The target is a peptidase S1 domain-containing protein from Nocardia.

Target sequence: MKLETTISAAFCALGLAILPAAQAHADDRVIVGPGTSIGVCTIASVGTDKHGNLVALTAGHCMRVPNQRVSVGGRDVGFFAAWSSTWPSEPFREDAQLDYAVIQLDPKVVKPTNLTPAGRRVDRITPYPDPRQLLCKYGQVTEHTCGNMLERDGNAVRSWQLAFPGDSGGPAYADSGLVGIASSVNLLRIWAPIQFTGISGVLADLAAQGGVGAGFTPVG

Starting binder sequence: KMRREEVKNKEDEDEFLRDFLGFLFLTQREAKKHVPKSYGDDYDGYLASVEEAIAELRKLIKEAEAAN

Co-folded model of the target and the binder:
Amino acid sequence: MKLETTISAAFCALGLAILPAAQAHADDRVIVGPGTSIGVCTIASVGTDKHGNLVALTAGHCMRVPNQRVSVGGRDVGFFAAWSSTWPSEPFREDAQLDYAVIQLDPKVVKPTNLTPAGRRVDRITPYPDPRQLLCKYGQVTEHTCGNMLERDGNAVRSWQLAFPGDSGGPAYADSGLVGIASSVNLLRIWAPIQFTGISGVLADLAAQGGVGAGFTPVG
Amino acid sequence: KMRREEVKNKEDEDEFLRDFLGFLFLTQREAKKHVPKSYGDDYDGYLASVEEAIAELRKLIKEAEAAN
């Protein structure tokens, strides 16, 4: 009577069954959205324009030279393709009327999102929210901070919340609606030291130019 | 404007000024934590502006108190 213990070639079959690694490579694009860092500045929103370009909004003073290249996490994601009609004038930064610029993003490199890094959705344009709502911003330095909308002066929206250098260019939002772009702080303006460029004036200025960024709509 | 319009009297104004002074102290404390090498001169300039704002606000509070 003989008992045979078979050590099978099952490891060969397991080698075959262990998955083609090629199936694990879904999407390696860089995520870019509201609140994404671009070095010393922050992105306000990512969306599409009427020309079909993938674009991002940020503050105009974040562009040092026209057509400057932009990186996220060490990867080149695009370049500044349009900007405020008042650039490079420093007065617009001081009063926040039109402190914006537009980055044209490479859709082969960038996966767009409408979520801040804190997971808050910013997916529409709400230029004139109820002024009793909290006005929130996301900046790379202070992250999500909220305050009261204290005044509007032309296209500038002003508030009272924590914000530092490096938060420039980040979204101002009420609920899920983009209200503006973080521009500047003047602590001697004791009623409303934090300034945002209102999105209404940005969209109007882009429409008048008719180029990249005209007809901007946040990704949904 | 809308927040400023909620200040109806002297007592409301004094409370607002003191609350804003508290915000400036919070800002100063938090800014001192956030002086990365990449922001050096920007943060130093920001800290100086906070100190200036605190000094101006203290003067406004003293003047408001002396008027009582």
């Amino acid at each position: 009577m003989k008992l045979e213990t078979t050590i099978s070639a099952a490891f060969c079959a397991l080698g075959l069954a262990i998955l083609p690694a090629a199936q694990a490579h879904a999407d390696d694009r860089v995520i870019v959205g509201p609140g994404t860092s671009i070095g010393v500045c922050t992105i306000a929103s990512v969306g599409t324009d009427k020309h079909g370009n993938l674009v991002a909004l940020t503050a105009g003073h974040c562009m040092r030279v026209p057509n400057q290249r932009v990186s996220v996490g060490g990867r080149d994601v695009g370049f500044f393709a349009a900007w405020s009609s008042t650039w490079p004038s420093e007065p617009f930064r001081e009063d926040a009327q039109l402190d914006y610029a537009v980055i044209q993003l490479d859709p082969k490199v960038v996966k767009p999102t409408n979520l801040t890094p804190a997971g808050r959705r910013v997916d529409r344009i709400t230029p004139y929210p109820d002024p009793r709502q909290l006005l929130c911003k996301y900046g790379q330095v202070t992250e999500h901070t909220c305050g009261n909308m204290l005044e509007r002066d032309g296209n500038a929206v002003r508030s009272w919340q924590l914000a530092f250098p490096g938060d420039s260019g980040g979204p101002a939002y009420a609920d899920s609606g983009l209200v503006g772009i973080a521009s500047s702080v003047n602590l001697l303006r004791i009623w409303a030291p934090i300034q945002f460029t209102g999105i209404s004036g940005v969209l109007a200025d882009l429409a008048a130019q008719g180029g990249v960024g005209a007809g901007f709509t946040p990704v949904g | 404007k809308m927040r400023r319009e909620e200040v109806k009297n002297k007592e409301d104004e004094d409370e607002f000024l003191r609350d804003f002074l508290g915000f400036l102290f919070l800002t100063q404390r938090e800014a001192k934590k956030h002086v990365p090498k990449s922001y050096g001169d920007d943060y130093d300039g920001y800290l100086a502006s906070v100190e200036e704002a605190i000094a101006e606000l203290r003067k406004l509070i003293k003047e408001a108190e002396a008027a009582n």

All structures and binding effects described here are predicted by computation rather than measured in the laboratory.

## Positions 4 and 19

The variant with methionine in place of the binder's Arg4 and tyrosine in place of Asp19 is predicted to bind worse than the starting design, the initial baseline. Neither binder can be placed reliably on the target, so contacts cannot explain the result.

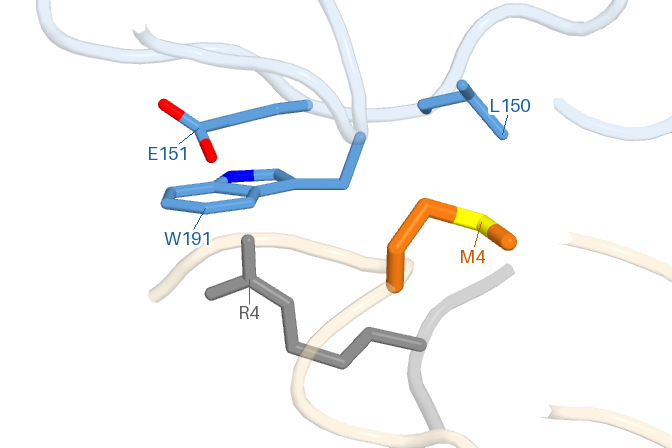
Methionine in place of Arg4 near target Leu150, Glu151 and Trp191, with the old side chain gray, the new one orange and target residues blue. Only one of the repeated predictions is pictured each time, with dashes for its possible hydrogen bonds; the discussion ignores those that don't recur across predictions.

## Positions 4 and 43

With aspartate in place of Arg4 and methionine in place of Tyr43, the binder is a weaker predicted hit than the baseline. The substitutions reverse a loop charge and remove an aromatic ring from the second helix, but the binding geometry remains uncertain.

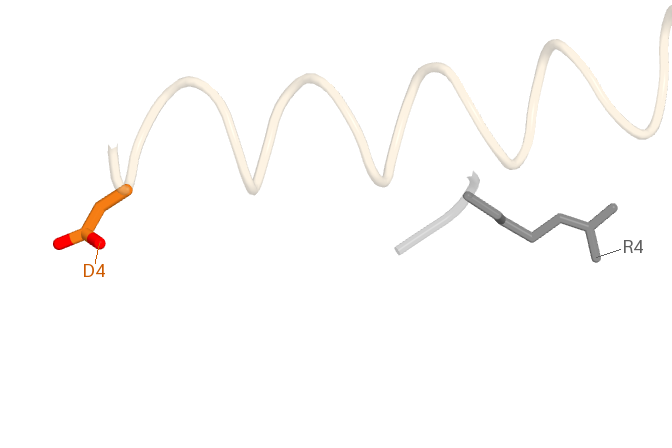
Aspartate in place of Arg4, with the old binder overlaid on the new pose and no target residue close enough to draw.

## Positions 17 and 46

Following the introduction of proline in place of Leu17 and phenylalanine in place of Tyr46, the modelled complex is less stable. Again no dependable pose emerges, although proline, which lacks a backbone amide hydrogen, plausibly disrupts the first helix.

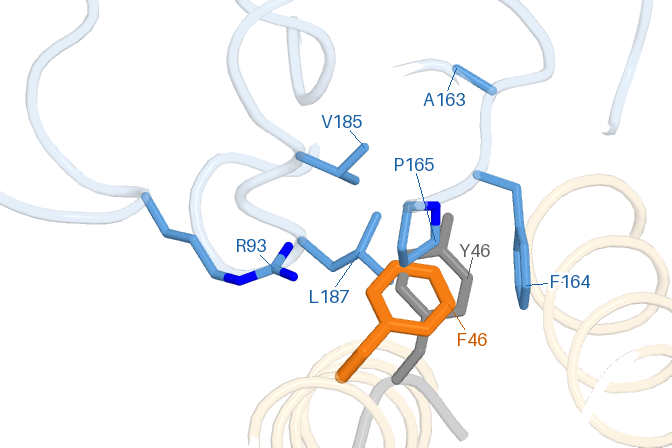
Phenylalanine in place of Tyr46, near target Phe164, Pro165 and Val185.

## Positions 1 and 46

The form with glutamine in place of Lys1 and phenylalanine in place of Tyr46 is predicted to outperform the baseline, and both substitutions are carried forward. In a now well-defined pose, Gln1 rests against target Trp160 and hydrogen bonds to its backbone. Phe46, in the second helix, meets target Phe164, Pro165 and Val185, a nonpolar patch that may suit a ring without a hydroxyl. Since the preceding variant also carries Phe46, the accompanying substitution evidently matters.

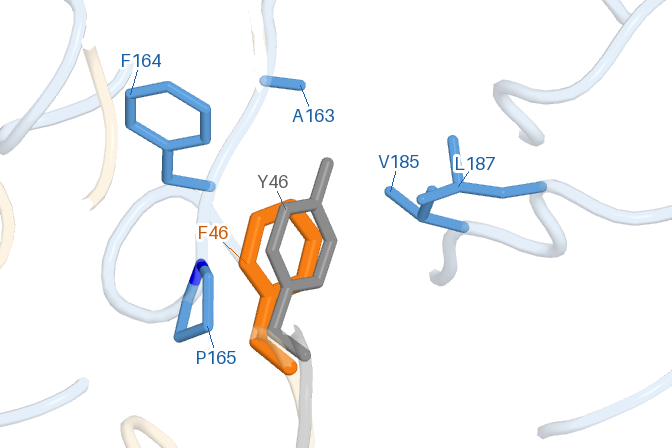
Phenylalanine in place of Tyr46, beside target Phe164, Pro165, Val185 and Leu187.

## Positions 20 and 36

The variant with isoleucine in place of Phe20 and valine in place of Pro36 is expected to bind far worse, and has no reliable pose. In the baseline, Phe20 projects from the first helix onto target Trp160, Ile190 and Pro193, a site that isoleucine may fill poorly. Pro36 makes no lasting contact, but could help shape its loop.

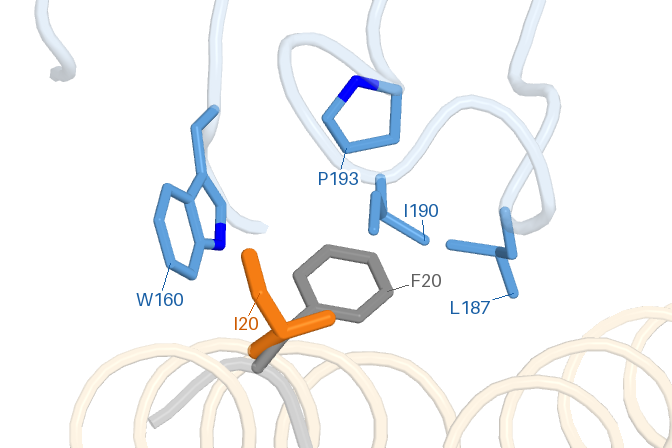
Isoleucine in place of Phe20, overlaid on the earlier pose with target Trp160, Ile190 and Pro193.

## Positions 20 and 34

With tyrosine in place of Phe20 and lysine in place of His34, the binder is a far stronger predicted hit and becomes the baseline. Tyr20 preserves the ring's packing and adds a hydrogen bond to the backbone of target Leu187. Whereas His34 only grazes target Val141, Lys34 lies against target Phe164, presumably through its aliphatic stem. Binder Phe23 also gains contact with target Leu162. Either substitution, or both, could account for the gain.

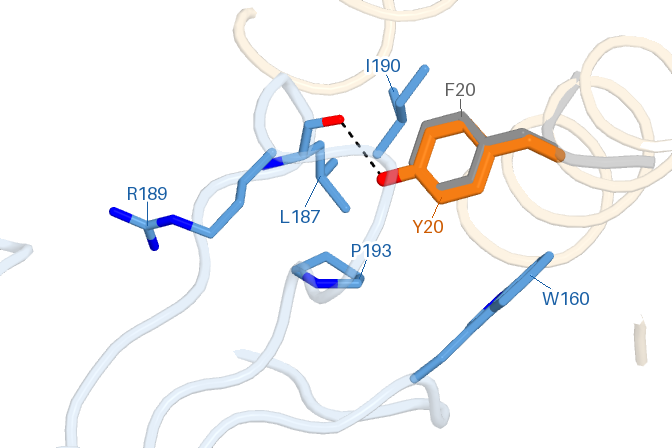
Tyrosine in place of Phe20, among target Trp160, Leu187, Ile190 and Pro193.

## Positions 3 and 39

With tyrosine in place of Arg3 and glutamine in place of Tyr39, the computed complex is far less stable. Position 3 gives up its hydrogen bond and packing with target Asn148 for contact with Leu150, and binder Gln1 loses its packing against target Trp160. Between the helices, Gln39 retains target Val40 and Pro165 but not Val141 or Gly166, suggesting that it covers this surface less well than a ring, even though binder Pro36 now reaches Val141.

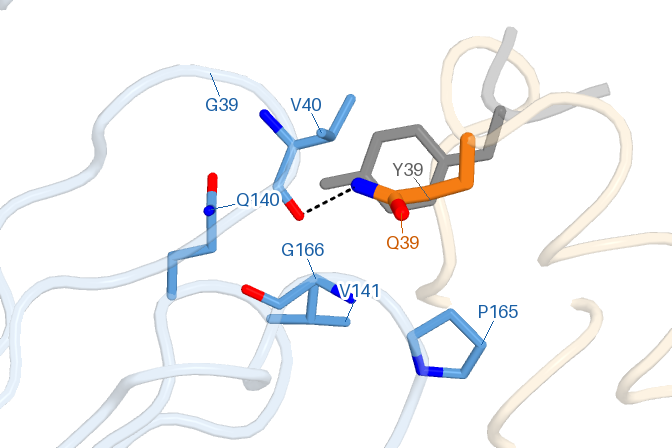
Glutamine in place of Tyr39, with target Val40, Val141, Pro165 and Gly166.

## Positions 1 and 30

The form with phenylalanine in place of Gln1 and aspartate in place of Glu30 is predicted to perform worse than the baseline. The two positions still touch target Trp160 and Phe164, respectively, but hydrogen bonds disappear between position 1 and the Trp160 backbone, and between binder Arg3 and target Asn148. These polar losses may explain the decline.

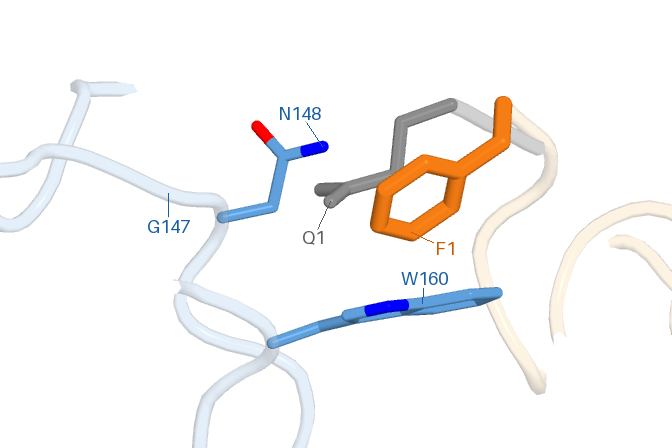
Phenylalanine in place of Gln1, near target Gly147, Asn148 and Trp160.

## Positions 16 and 24

The variant with asparagine in place of Phe16 and phenylalanine in place of Leu24 is predicted to bind far worse, and its placement is uncertain. In the baseline's first helix, Phe16 contacts target Trp160, Ile190 and Trp191, while Leu24 meets target Leu187. A small polar amide probably suits that hydrophobic cluster poorly, and a ring at position 24 may add crowding.

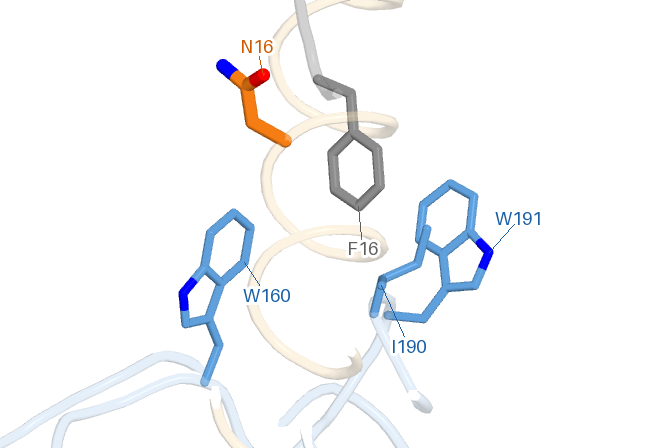
Asparagine in place of Phe16, overlaid on the earlier pose with target Trp160, Ile190 and Trp191.

## Positions 3 and 46

With threonine in place of Arg3 and methionine in place of Phe46, the binder is a far weaker predicted hit. Thr3 touches target Asn148 and Leu150 without arginine's hydrogen bond, and Met46 keeps target Phe164 and Pro165 but loses Val185. Binder Phe23 also leaves target Leu162. New contacts from binder Glu30 and Glu52 to target Leu162 and Leu188, respectively, apparently do not compensate.

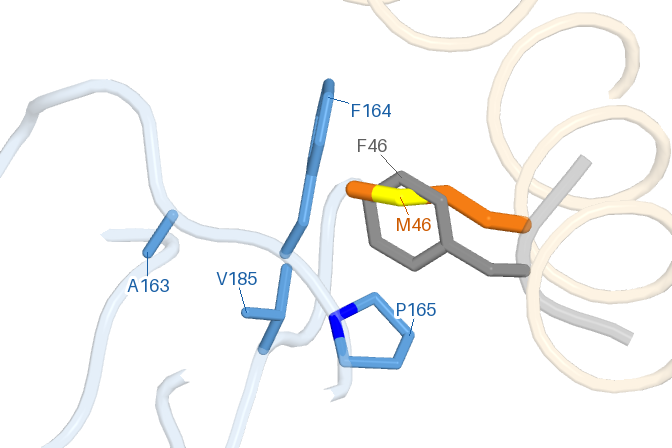
Methionine in place of Phe46, beside target Phe164, Pro165 and Val185.

## Positions 20 and 26

Following the introduction of methionine in place of Tyr20 and phenylalanine in place of Leu26, the modelled complex is less stable. Met20 loses target Pro193 and the hydrogen bond to Leu187, while binder Val7 and Phe16 part from target Trp191 and Trp160, respectively. These losses seem to outweigh gains that include fuller packing of position 26 against target Leu162 and a hydrogen bond from binder Arg3 to the backbone of target Met149.

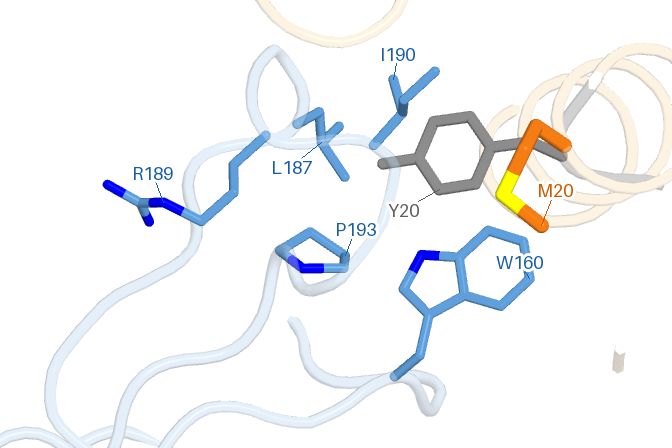
Methionine in place of Tyr20, among target Trp160, Leu187, Ile190 and Pro193.

## Positions 13 and 57

The form with leucine in place of Glu13 and valine in place of Leu57 is predicted to perform better and becomes the baseline. Glu13 has no persistent partner, whereas Leu13 reaches from the first helix to target Trp191. Position 57 only brushes target Ile190 before and after, so the new hydrophobic contact is the likelier cause, though it is not tested alone. Binder Arg3 also switches its hydrogen bond from target Asn148 to the Met149 backbone.

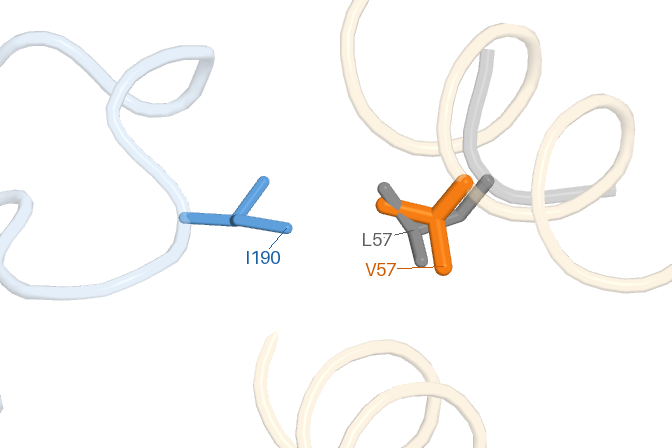
Valine in place of Leu57, near target Ile190.

## Positions 23 and 35

The variant with tryptophan in place of Phe23 and isoleucine in place of Val35 is expected to bind about as well as the baseline, which is retained. Trp23 adds target Leu162, Leu187 and Pro193 to Trp160 and Gln161, and Ile35 adds target Pro165 to Phe164. Binder Thr27 gains target Leu162 and Phe164, while binder Leu26 loses Leu162. The contacts do not explain why this broader packing brings no advantage.

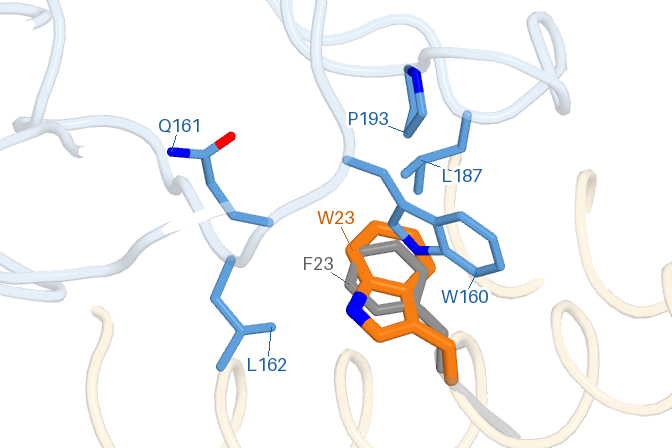
Tryptophan in place of Phe23, with target Trp160, Gln161, Leu162, Leu187 and Pro193.

## Positions 4 and 30

With phenylalanine in place of Arg4 and methionine in place of Glu30, the binder is a far weaker predicted hit. Arg4 lies against target Trp191, and Glu30 against target Leu162 and Phe164, yet neither hydrophobic replacement maintains a contact. The pose shifts, separating binder Leu13 from target Trp191 and binder Tyr20 from target Pro193, and breaking Arg3's hydrogen bond to target Met149. One or both charged residues may therefore help orient the binder.

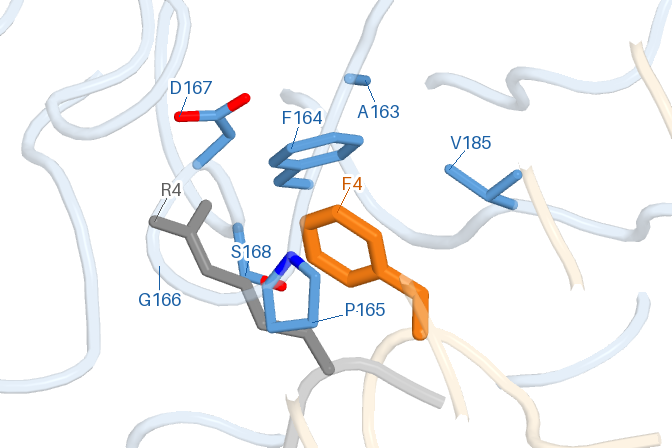
Phenylalanine in place of Arg4, with the old binder overlaid on the new pose near target Phe164, Pro165 and Val185.

## Positions 1 and 20

With isoleucine in place of Gln1 and tryptophan in place of Tyr20, the computed complex is far less stable. Ile1 still touches target Trp160 but lacks the hydrogen bonds to it and to Asn148. Trp20 keeps tyrosine's packing partners, but meets target Leu187 without a hydrogen bond, and binder Leu13 loses target Trp191. Nonpolar contact appears a poor exchange for these bonds.

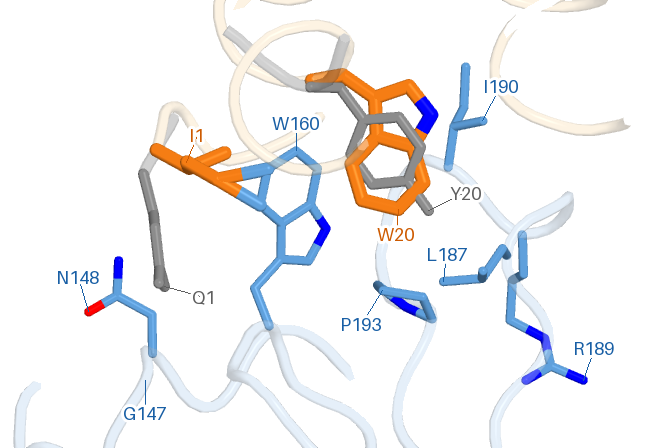
Tryptophan in place of Tyr20 and isoleucine in place of Gln1, with target Asn148, Trp160, Leu187 and Ile190.

## Positions 26 and 30

The form with phenylalanine in place of Leu26 and proline in place of Glu30 is predicted to perform far worse than the baseline, and adopts no convincing pose. Both original residues contact target Leu162, and Glu30 also meets target Phe164. Because Phe26 is compatible with a defined pose alongside Met20, distortion of the first helix by proline is the more plausible cause.

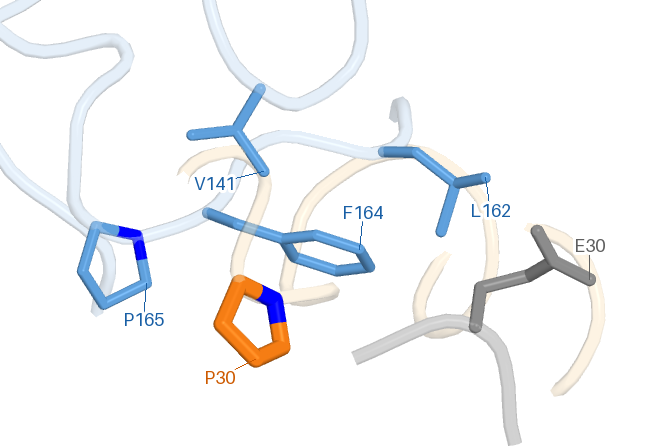
Proline in place of Glu30, overlaid on the earlier pose with target Leu162, Phe164 and Pro165.

## The preferred design and its interface

The best design combines Gln1, Leu13, Tyr20, Lys34, Phe46 and Val57. It is predicted to bind far better than the starting design, through a confidently modelled interface.

Final binder sequence: QMRREEVKNKEDLDEFLRDYLGFLFLTQREAKKKVPKSYGDDYDGFLASVEEAIAEVRKLIKEAEAAN

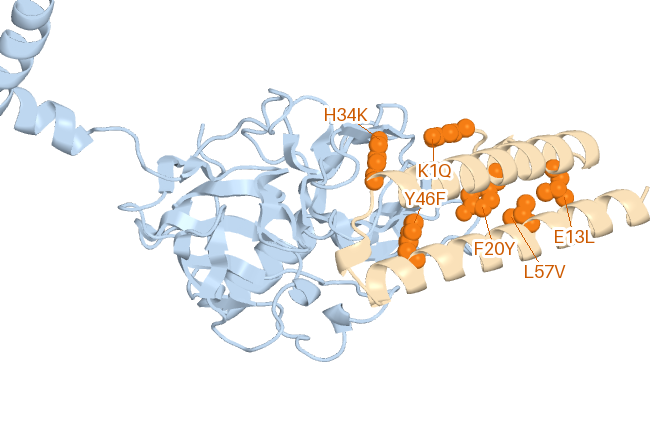
The final complex, with the target pale blue, the binder pale orange and side chains that differ from the start as orange spheres.

The predictions favor a binder that covers two largely nonpolar target surfaces. Around Trp160, Ile190 and Trp191, they favor aromatic residues at binder positions 16, 20 and 23, probably aided by leucine at 13. Around Phe164 and Pro165, they favor phenylalanine at 46 and tyrosine at 39. Hydrogen bonds to the target backbone appear to complement this packing, supporting glutamine at 1, arginine at 3 and specifically tyrosine at 20.

Although paired substitutions leave individual effects uncertain, the predictions argue against helical prolines, small polar replacements for interface rings, and trading hydrogen bonds for bulk. They also caution against making Arg4 and Glu30 hydrophobic simply because their target partners are nonpolar.